Design review of a minibinder against a DUF4440 domain-containing protein

The binder covers a surface made mostly of beta strands, where nonpolar side chains lie among charged and polar residues and adjoining loops. This surface belongs to a DUF4440 domain-containing protein from Valvatida, and the sequence may represent one domain of it.

Target sequence: MEGAKAAIEAKKAEWKRHFEENNLKAIGEIYAVDCKLLPHGKPTVHGRHDIPDGLKELRMKGTTSLSWETDELGPMTGNGDVIFELGNYKFLKSDGSSVTEGKHVVIWKKASNGYEMYIDIFNENK

Starting binder, 65 residues: MSAEEAFERIFAHLDSSPDGKEDKQRLAMLFKDLFGVDDISDEEIKKLSDDELKDIIKKLAKAIE

The predicted pose of the binder on its target:
Amino acid sequence: MEGAKAAIEAKKAEWKRHFEENNLKAIGEIYAVDCKLLPHGKPTVHGRHDIPDGLKELRMKGTTSLSWETDELGPMTGNGDVIFELGNYKFLKSDGSSVTEGKHVVIWKKASNGYEMYIDIFNENK
Amino acid sequence: MSAEEAFERIFAHLDSSPDGKEDKQRLAMLFKDLFGVDDISDEEIKKLSDDELKDIIKKLAKAIE
Repeated sequence: MEGAKAAIEAKKAEWKRHFEENNLKAIGEIYAVDCKLLPHGKPTVHGRHDIPDGLKELRMKGTTSLSWETDELGPMTGNGDVIFELGNYKFLKSDGSSVTEGKHVVIWKKASNGYEMYIDIFNENK
Repeated sequence: MSAEEAFERIFAHLDSSPDGKEDKQRLAMLFKDLFGVDDISDEEIKKLSDDELKDIIKKLAKAIE
């Protein structure tokens, strides 16, 4: 778990950096090819190629940054191929006010270059 | 931690959300595909109560243990 945790936290830092740079295409590369994104109150987004479009509504609402807290990371499989992440998120405007915030669940799959996001759920509190 | 405990923690994390039941149902459908469970359909999962989804957790955990 220690090495997997470091790899996952590095991917989350990349996600945040790419989002803040408005590089949604680069965010897609963090996801598995056959990923599923479940945005709050929206249809499931299927596949890495569609991740940029699935996230663009957050940008259109004025979101420029985000804040994450990881509550738990743990293995789902004995070999560490699948890891769950439980946490909380805030998507923020430039003035620091919240566009949306809630709980997230991420299911990470082991890949040749570390871990990739396979399932990503935003579950809005409001 | 067992696979069953992992699923239970995931589903409990979603319970505080207004969409929590729907998200748990969608997640169960995705987990059955991920872990190769083919004896329950998406349509069947959509009909389950929260209590019945707990039974699906046991089926999923068995598939990966």

At the start, the binder's first helix lies over target M76, F84, L86, K103 and V105. The loop after it reaches target H40 and N123, and the second helix covers target L38, I107, Y118, I119 and I121. All structures and outcomes here are computed by a model, and none is measured. Each variant is made from, and compared with, the working design, meaning the best one so far.

1. L27E/L34P is predicted to diminish binding greatly, and the starting sequence stays the working design. In the second helix, binder L27 rests on target I119 and I121, whereas glutamate finds no steady partner. Binder L34 meets target K109 and Y118; proline instead meets K36 and I119, with a backbone hydrogen bond to Y118, and the pose shifts. A charge facing nonpolar residues and a proline within a helix are both plausible causes.

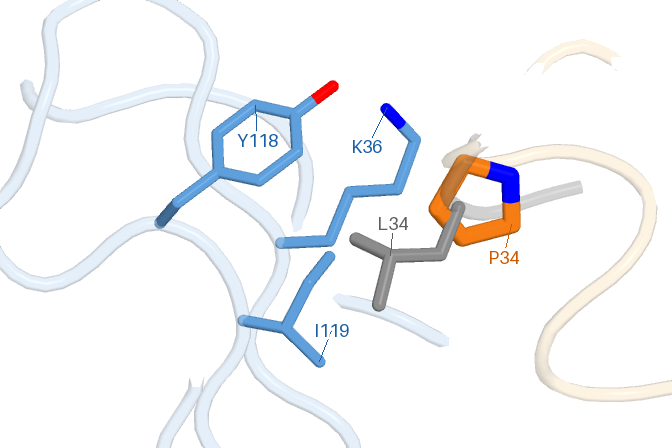
L34P near target K36, Y118 and I119, with the old binder laid onto the new pose, the old side chain gray, the new one orange and target residues blue. Throughout, dashed lines are the polar contacts of just the one model drawn; the text follows the consensus of the predictions, so the two can differ.

2. L27A/L34F scores below the working design and is dropped. Binder A27 only grazes target L38 and I121, while F34 keeps target Y118 and exchanges K109 for V82 and I107. The ring's new contacts may fail to repay the packing lost at position 27, or the ring may itself fit poorly.

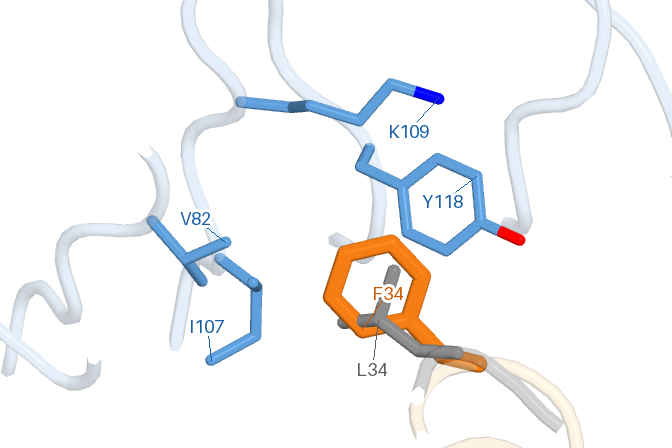
L34F beside target V82, I107, K109 and Y118.

3. I10V/D23N is predicted to boost binding and becomes the working design. In the first helix, the smaller valine keeps target F84 and L86 but gives up M76 and V105. In the second, asparagine retains the hydrogen bond to target N123 without aspartate's charge. Binder H13 gains target V105, and binder L14 gains target I121 and a backbone hydrogen bond to N123. The first helix may be settling more closely, though neither replacement can be credited alone.

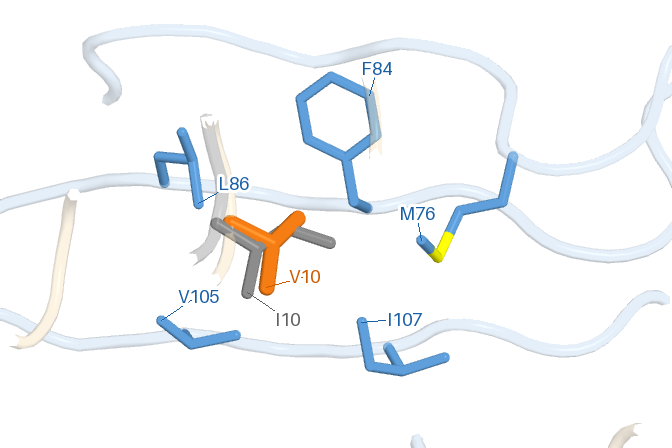
I10V among target M76, F84, L86, V105 and I107.

4. With S17E/L27Y, computed binding goes down sharply, and neither is kept. Binder S17, in the loop, hydrogen bonds to target N123 and the E124 backbone; glutamate merely brushes E124 and K126. Binder Y27 keeps target I121, trades I119 for L38 and bonds to N123. Binder D19 also loses target H40, suggesting that the larger side chains displace the loop.

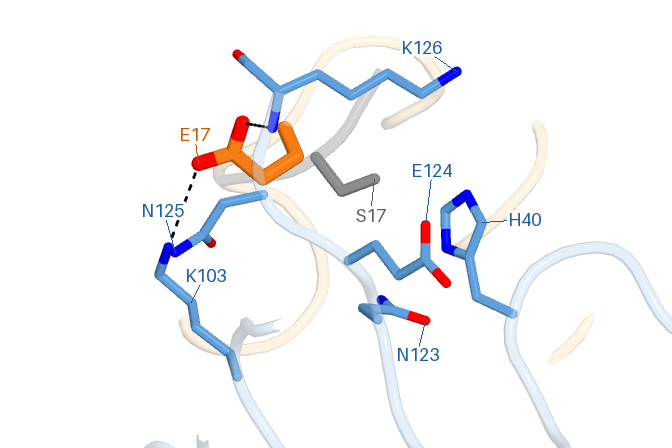
S17E with target H40, K103 and N123 through K126.

5. D39E leaves computed binding essentially unchanged and is not adopted. Neither acid makes steady contact with the target from this binder loop, which probably explains why the extra length matters so little.

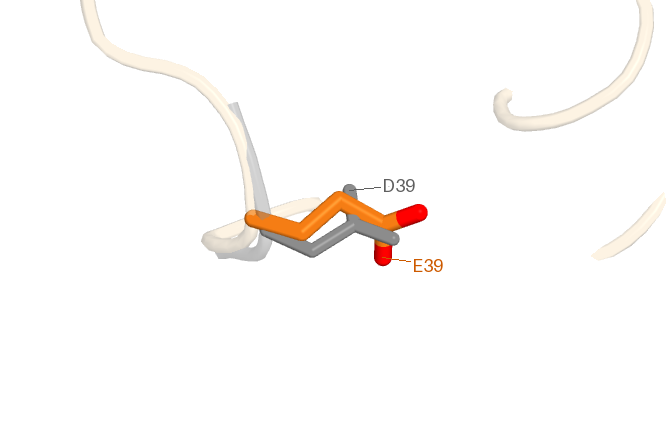
D39E, with no target residue close enough to be drawn.

6. L14Y/F35L scores far below the working design and is discarded. Binder L14, in the first helix, sits against target V105, I121 and N123. Tyrosine reaches K103 and hydrogen bonds to N123 but leaves I121, and the binder loop loses contacts with target K103, E124 and K126. In the second helix, binder F35 touches target V82, while leucine has no lasting contact. Either loss of nonpolar packing could contribute.

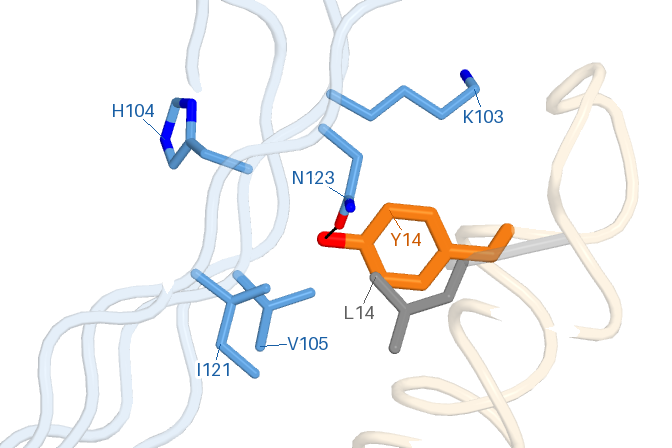
L14Y near target K103, V105, I121 and N123.

7. R26K scores about level with the working design, so arginine stays. From the second helix, binder R26 leans on target L38 and hydrogen bonds to T44 and the K42 backbone. Lysine keeps only the L38 contact. Those bonds therefore seem to add little, perhaps because water competes for them.

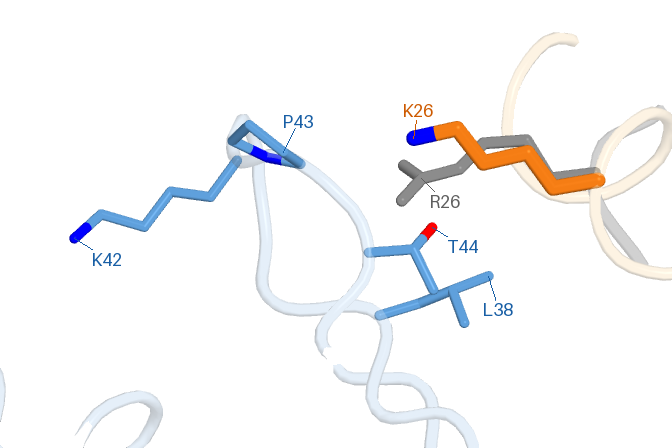
R26K beside target L38, K42, P43 and T44.

8. H13N/F35N is predicted to bind much worse and is set aside. Binder H13 lies against target L86, G87, K103 and V105 and hydrogen bonds to the backbone of G87 and H104. Asparagine keeps only the L86 and V105 contacts, and binder N35 loses target V82. Histidine's combination of a flat ring and polar nitrogens appears to suit this site, although its share of the loss is not isolated.

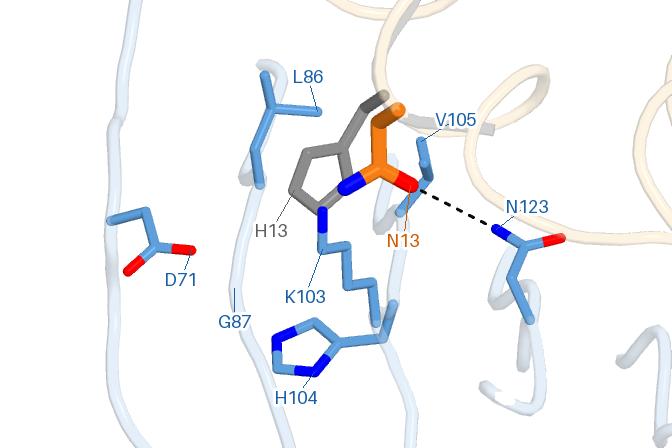
H13N among target L86, G87, K103, H104 and V105.

9. V10Y/R26N sends computed binding far down, and the working design stands. The binder cannot be placed reliably, so there are no new contacts to interpret. Tyrosine may be too bulky where binder V10 meets target F84 and L86, and asparagine may be too short to reach target L38 as arginine and lysine do.

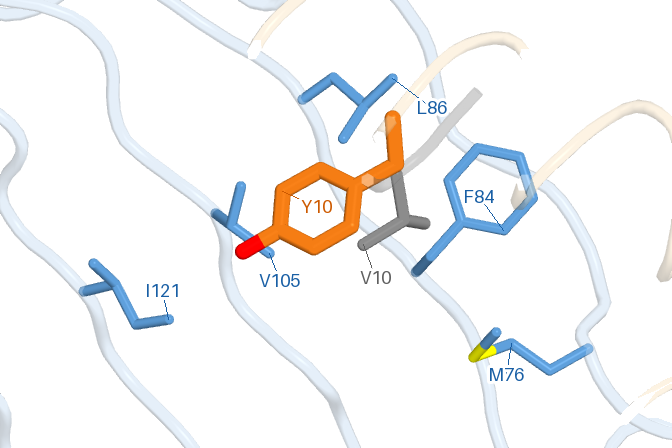
V10Y, laid onto the earlier design's pose, near target M76, F84, L86, V105 and I121.

10. F7Y/R9E is predicted to diminish binding severely and is not retained. In the working design's first helix, F7 touches target M76 and R9 forms a salt bridge with target E72. The variant's placement is uncertain, so any explanation is tentative: glutamate could repel E72, and tyrosine's hydroxyl could be awkward in nonpolar surroundings.

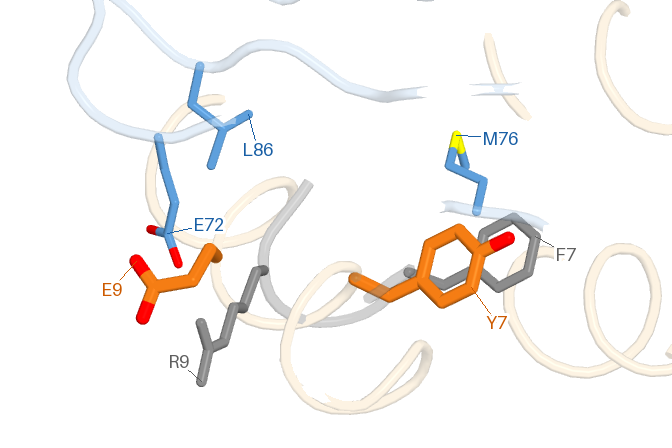
F7Y/R9E with target E72, M76 and L86.

11. D19E/L34G is predicted to bind worse and is left behind. Binder D19 hydrogen bonds to target H40, whereas glutamate only skims H40, G41 and N123. Binder G34 loses target K109 and scarcely reaches Y118. Glycine removes a packing side chain and tends to weaken helices, so it is a plausible cause, though the loop replacement may also count.

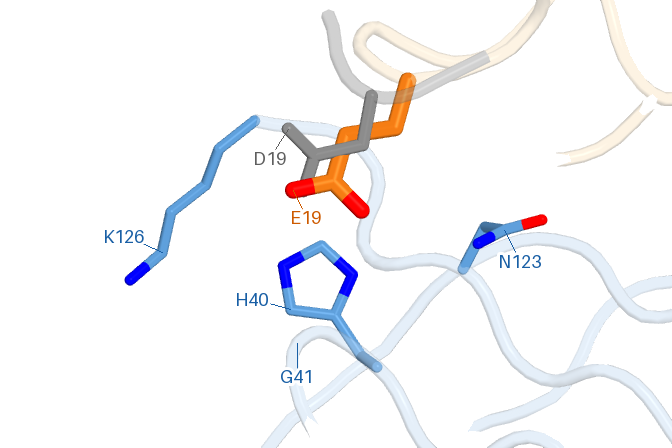
D19E near target H40, G41, N123 and K126.

12. S17A/G20A makes no appreciable difference to computed binding and is not carried forward. Binder A17 still touches target N123 but lacks serine's hydrogen bonds, and A20, in the second helix, loses glycine's faint contact with N123. The bonds from binder L14 to target N123 and from binder D19 to target H40 also disappear, suggesting that these polar links are dispensable.

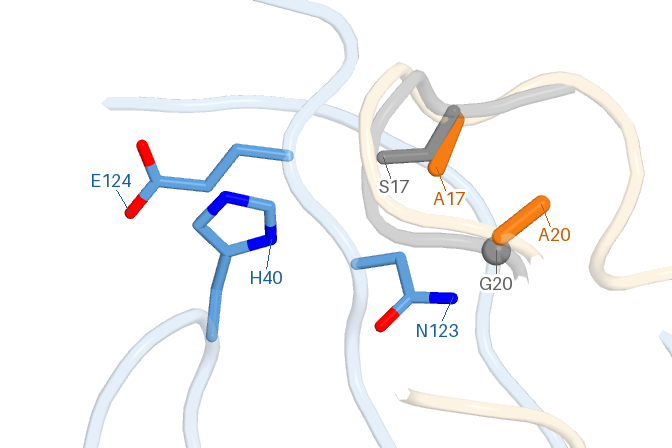
S17A/G20A beside target H40, N123 and E124.

13. L30A/I64V scores on a par with the working design, which is kept. Binder A30 holds on to target K36 and I119 but loses L38, while position 64, in the fourth helix, moves from target M76 to T77. Binder D33 gains a salt bridge with target K36. Either both positions tolerate smaller side chains, or the new contacts offset the losses.

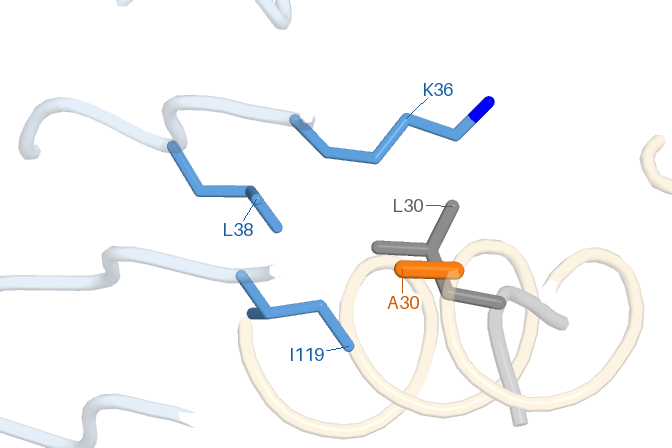
L30A with target K36, L38 and I119.

14. With A6K, computed binding goes up, and the replacement joins the working design. Alanine, in the first helix, touches only target F84. Lysine extends along P75, M76 and F84 and hydrogen bonds to the P75 backbone. Its hydrocarbon stem likely covers the nonpolar patch while its amine finds a carbonyl. This single replacement earns the credit, even though binder M1 loses target F84 and binder F31 loses target M76.

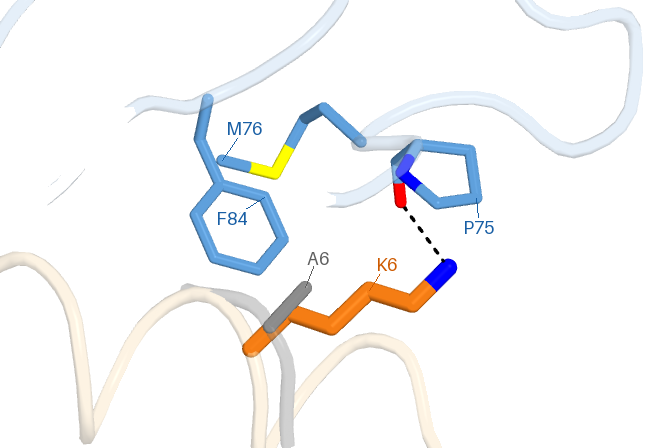
A6K beside target P75, M76 and F84.

15. L14Q scores far below the working design and is rejected. No dependable pose emerges for this variant. Because binder L14 lies on target V105 and I121, the likely problem is a polar amide on a hydrophobic patch. Here the loss belongs to position 14 alone.

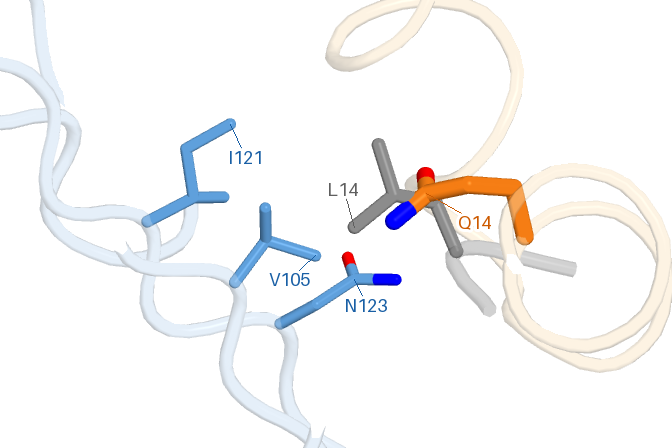
L14Q, laid onto the earlier design's pose, near target V105, I121 and N123.

16. L14S/L34I is predicted to bind far worse, so both leucines stay. Binder S14 keeps the backbone hydrogen bond to target N123 but none of the packing on V105, I121 and N123. Binder I34 retains target Y118 and loses K109. Together with the tyrosine and glutamine variants, this suggests that position 14 needs leucine's nonpolar shape, though isoleucine may add to the cost.

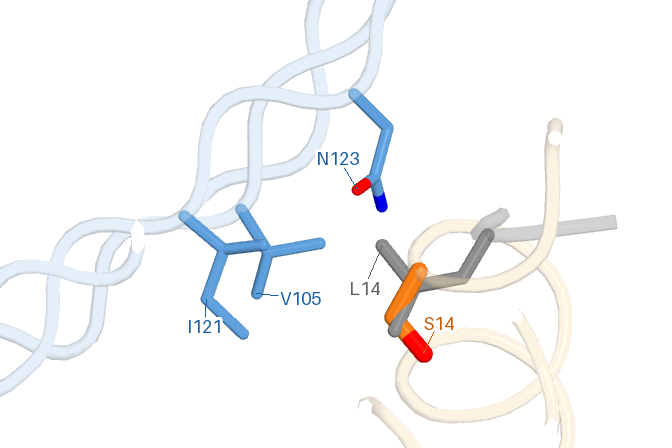
L14S with target V105, I121 and N123.

17. S17T/P18E scores above the working design and takes its place. Binder S17 touches target N123 and bonds to the E124 backbone; threonine contacts K103, N123 and E124 and hydrogen bonds to N123. Binder P18 rests on target K126, whereas E18 meets H40 and forms a backbone-to-backbone hydrogen bond with E124. Binder S16 leaves target K103 and pairs its backbone with K126, while the bonds from binder L14 to target N123 and binder D19 to target H40 lapse. Removing proline frees a backbone NH and may let the loop align with the target's C-terminal stretch, but threonine's contribution cannot be separated.

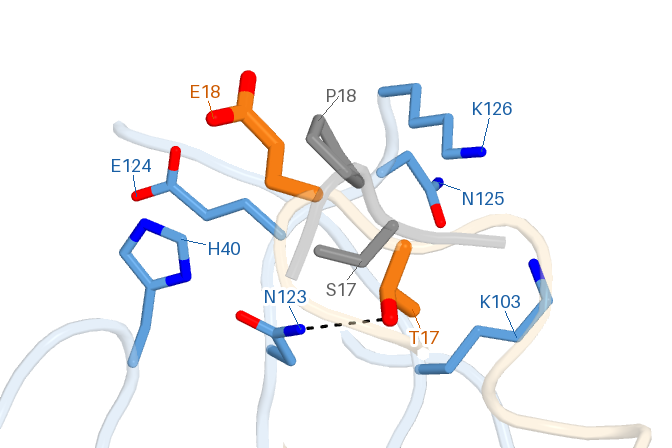
S17T/P18E near target H40, K103 and N123 through K126.

18. L34Q is predicted to diminish binding, and leucine remains. Glutamine hydrogen bonds to target K109 but gives up leucine's packing against K109 and Y118. The polar bond apparently does not make up for the nonpolar contact.

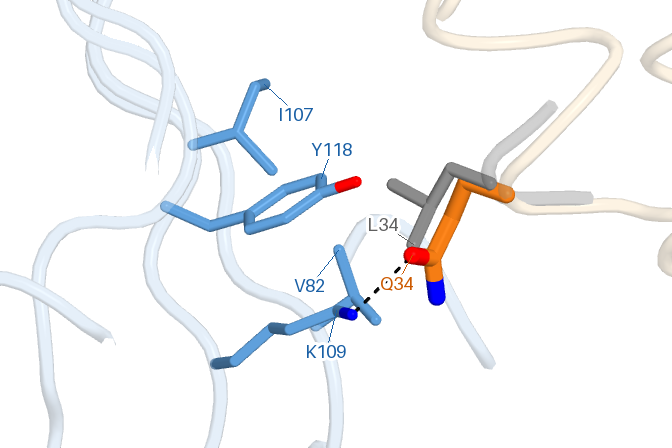
L34Q beside target V82, I107, K109 and Y118.

The best design overall is variant 17, which carries A6K/I10V/S17T/P18E/D23N. It is predicted to bind far better than the starting binder, and its interface is modelled with confidence.

Final binder: MSAEEKFERVFAHLDSTEDGKENKQRLAMLFKDLFGVDDISDEEIKKLSDDELKDIIKKLAKAIE

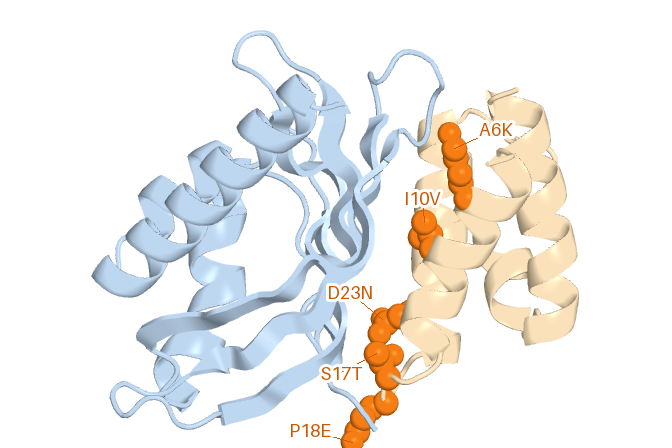
The whole final complex, with the target pale blue, the binder pale orange and the side chains that differ from the start as orange spheres.

The predictions favor a binder that covers the target's strands with closely fitting nonpolar side chains. The clearest cases are binder L14, on target V105 and I121, and binder L34, on target K109 and Y118: glutamine alone lowers computed binding at either, and every variant altering them scores lower. At binder position 6, lysine is favored over alanine, spanning target P75, M76 and F84 and bonding to the backbone there.

Paired replacements give less direct support for keeping binder H13 against the target backbone at G87 and H104, L27 on target I119 and I121, F35 on target V82, F7 on target M76, and R9 opposite target E72. They also favor binder V10 together with a neutral N23, which ends up against target I121, and binder T17 together with E18, in a loop that pairs its backbone with target E124 and K126. The binder tolerates R26K, D39E, S17A/G20A and L30A/I64V without predicted gain.

The predictions argue against polar side chains at binder positions 14 and 34. With less certainty, they also disfavor tyrosine at 7, 10, 14 or 27, an acid at 9 or 27, smaller side chains at 13, 27 or 35, and proline or glycine at 34. On this surface, a new hydrogen bond is not expected to repay the loss of leucine's packing.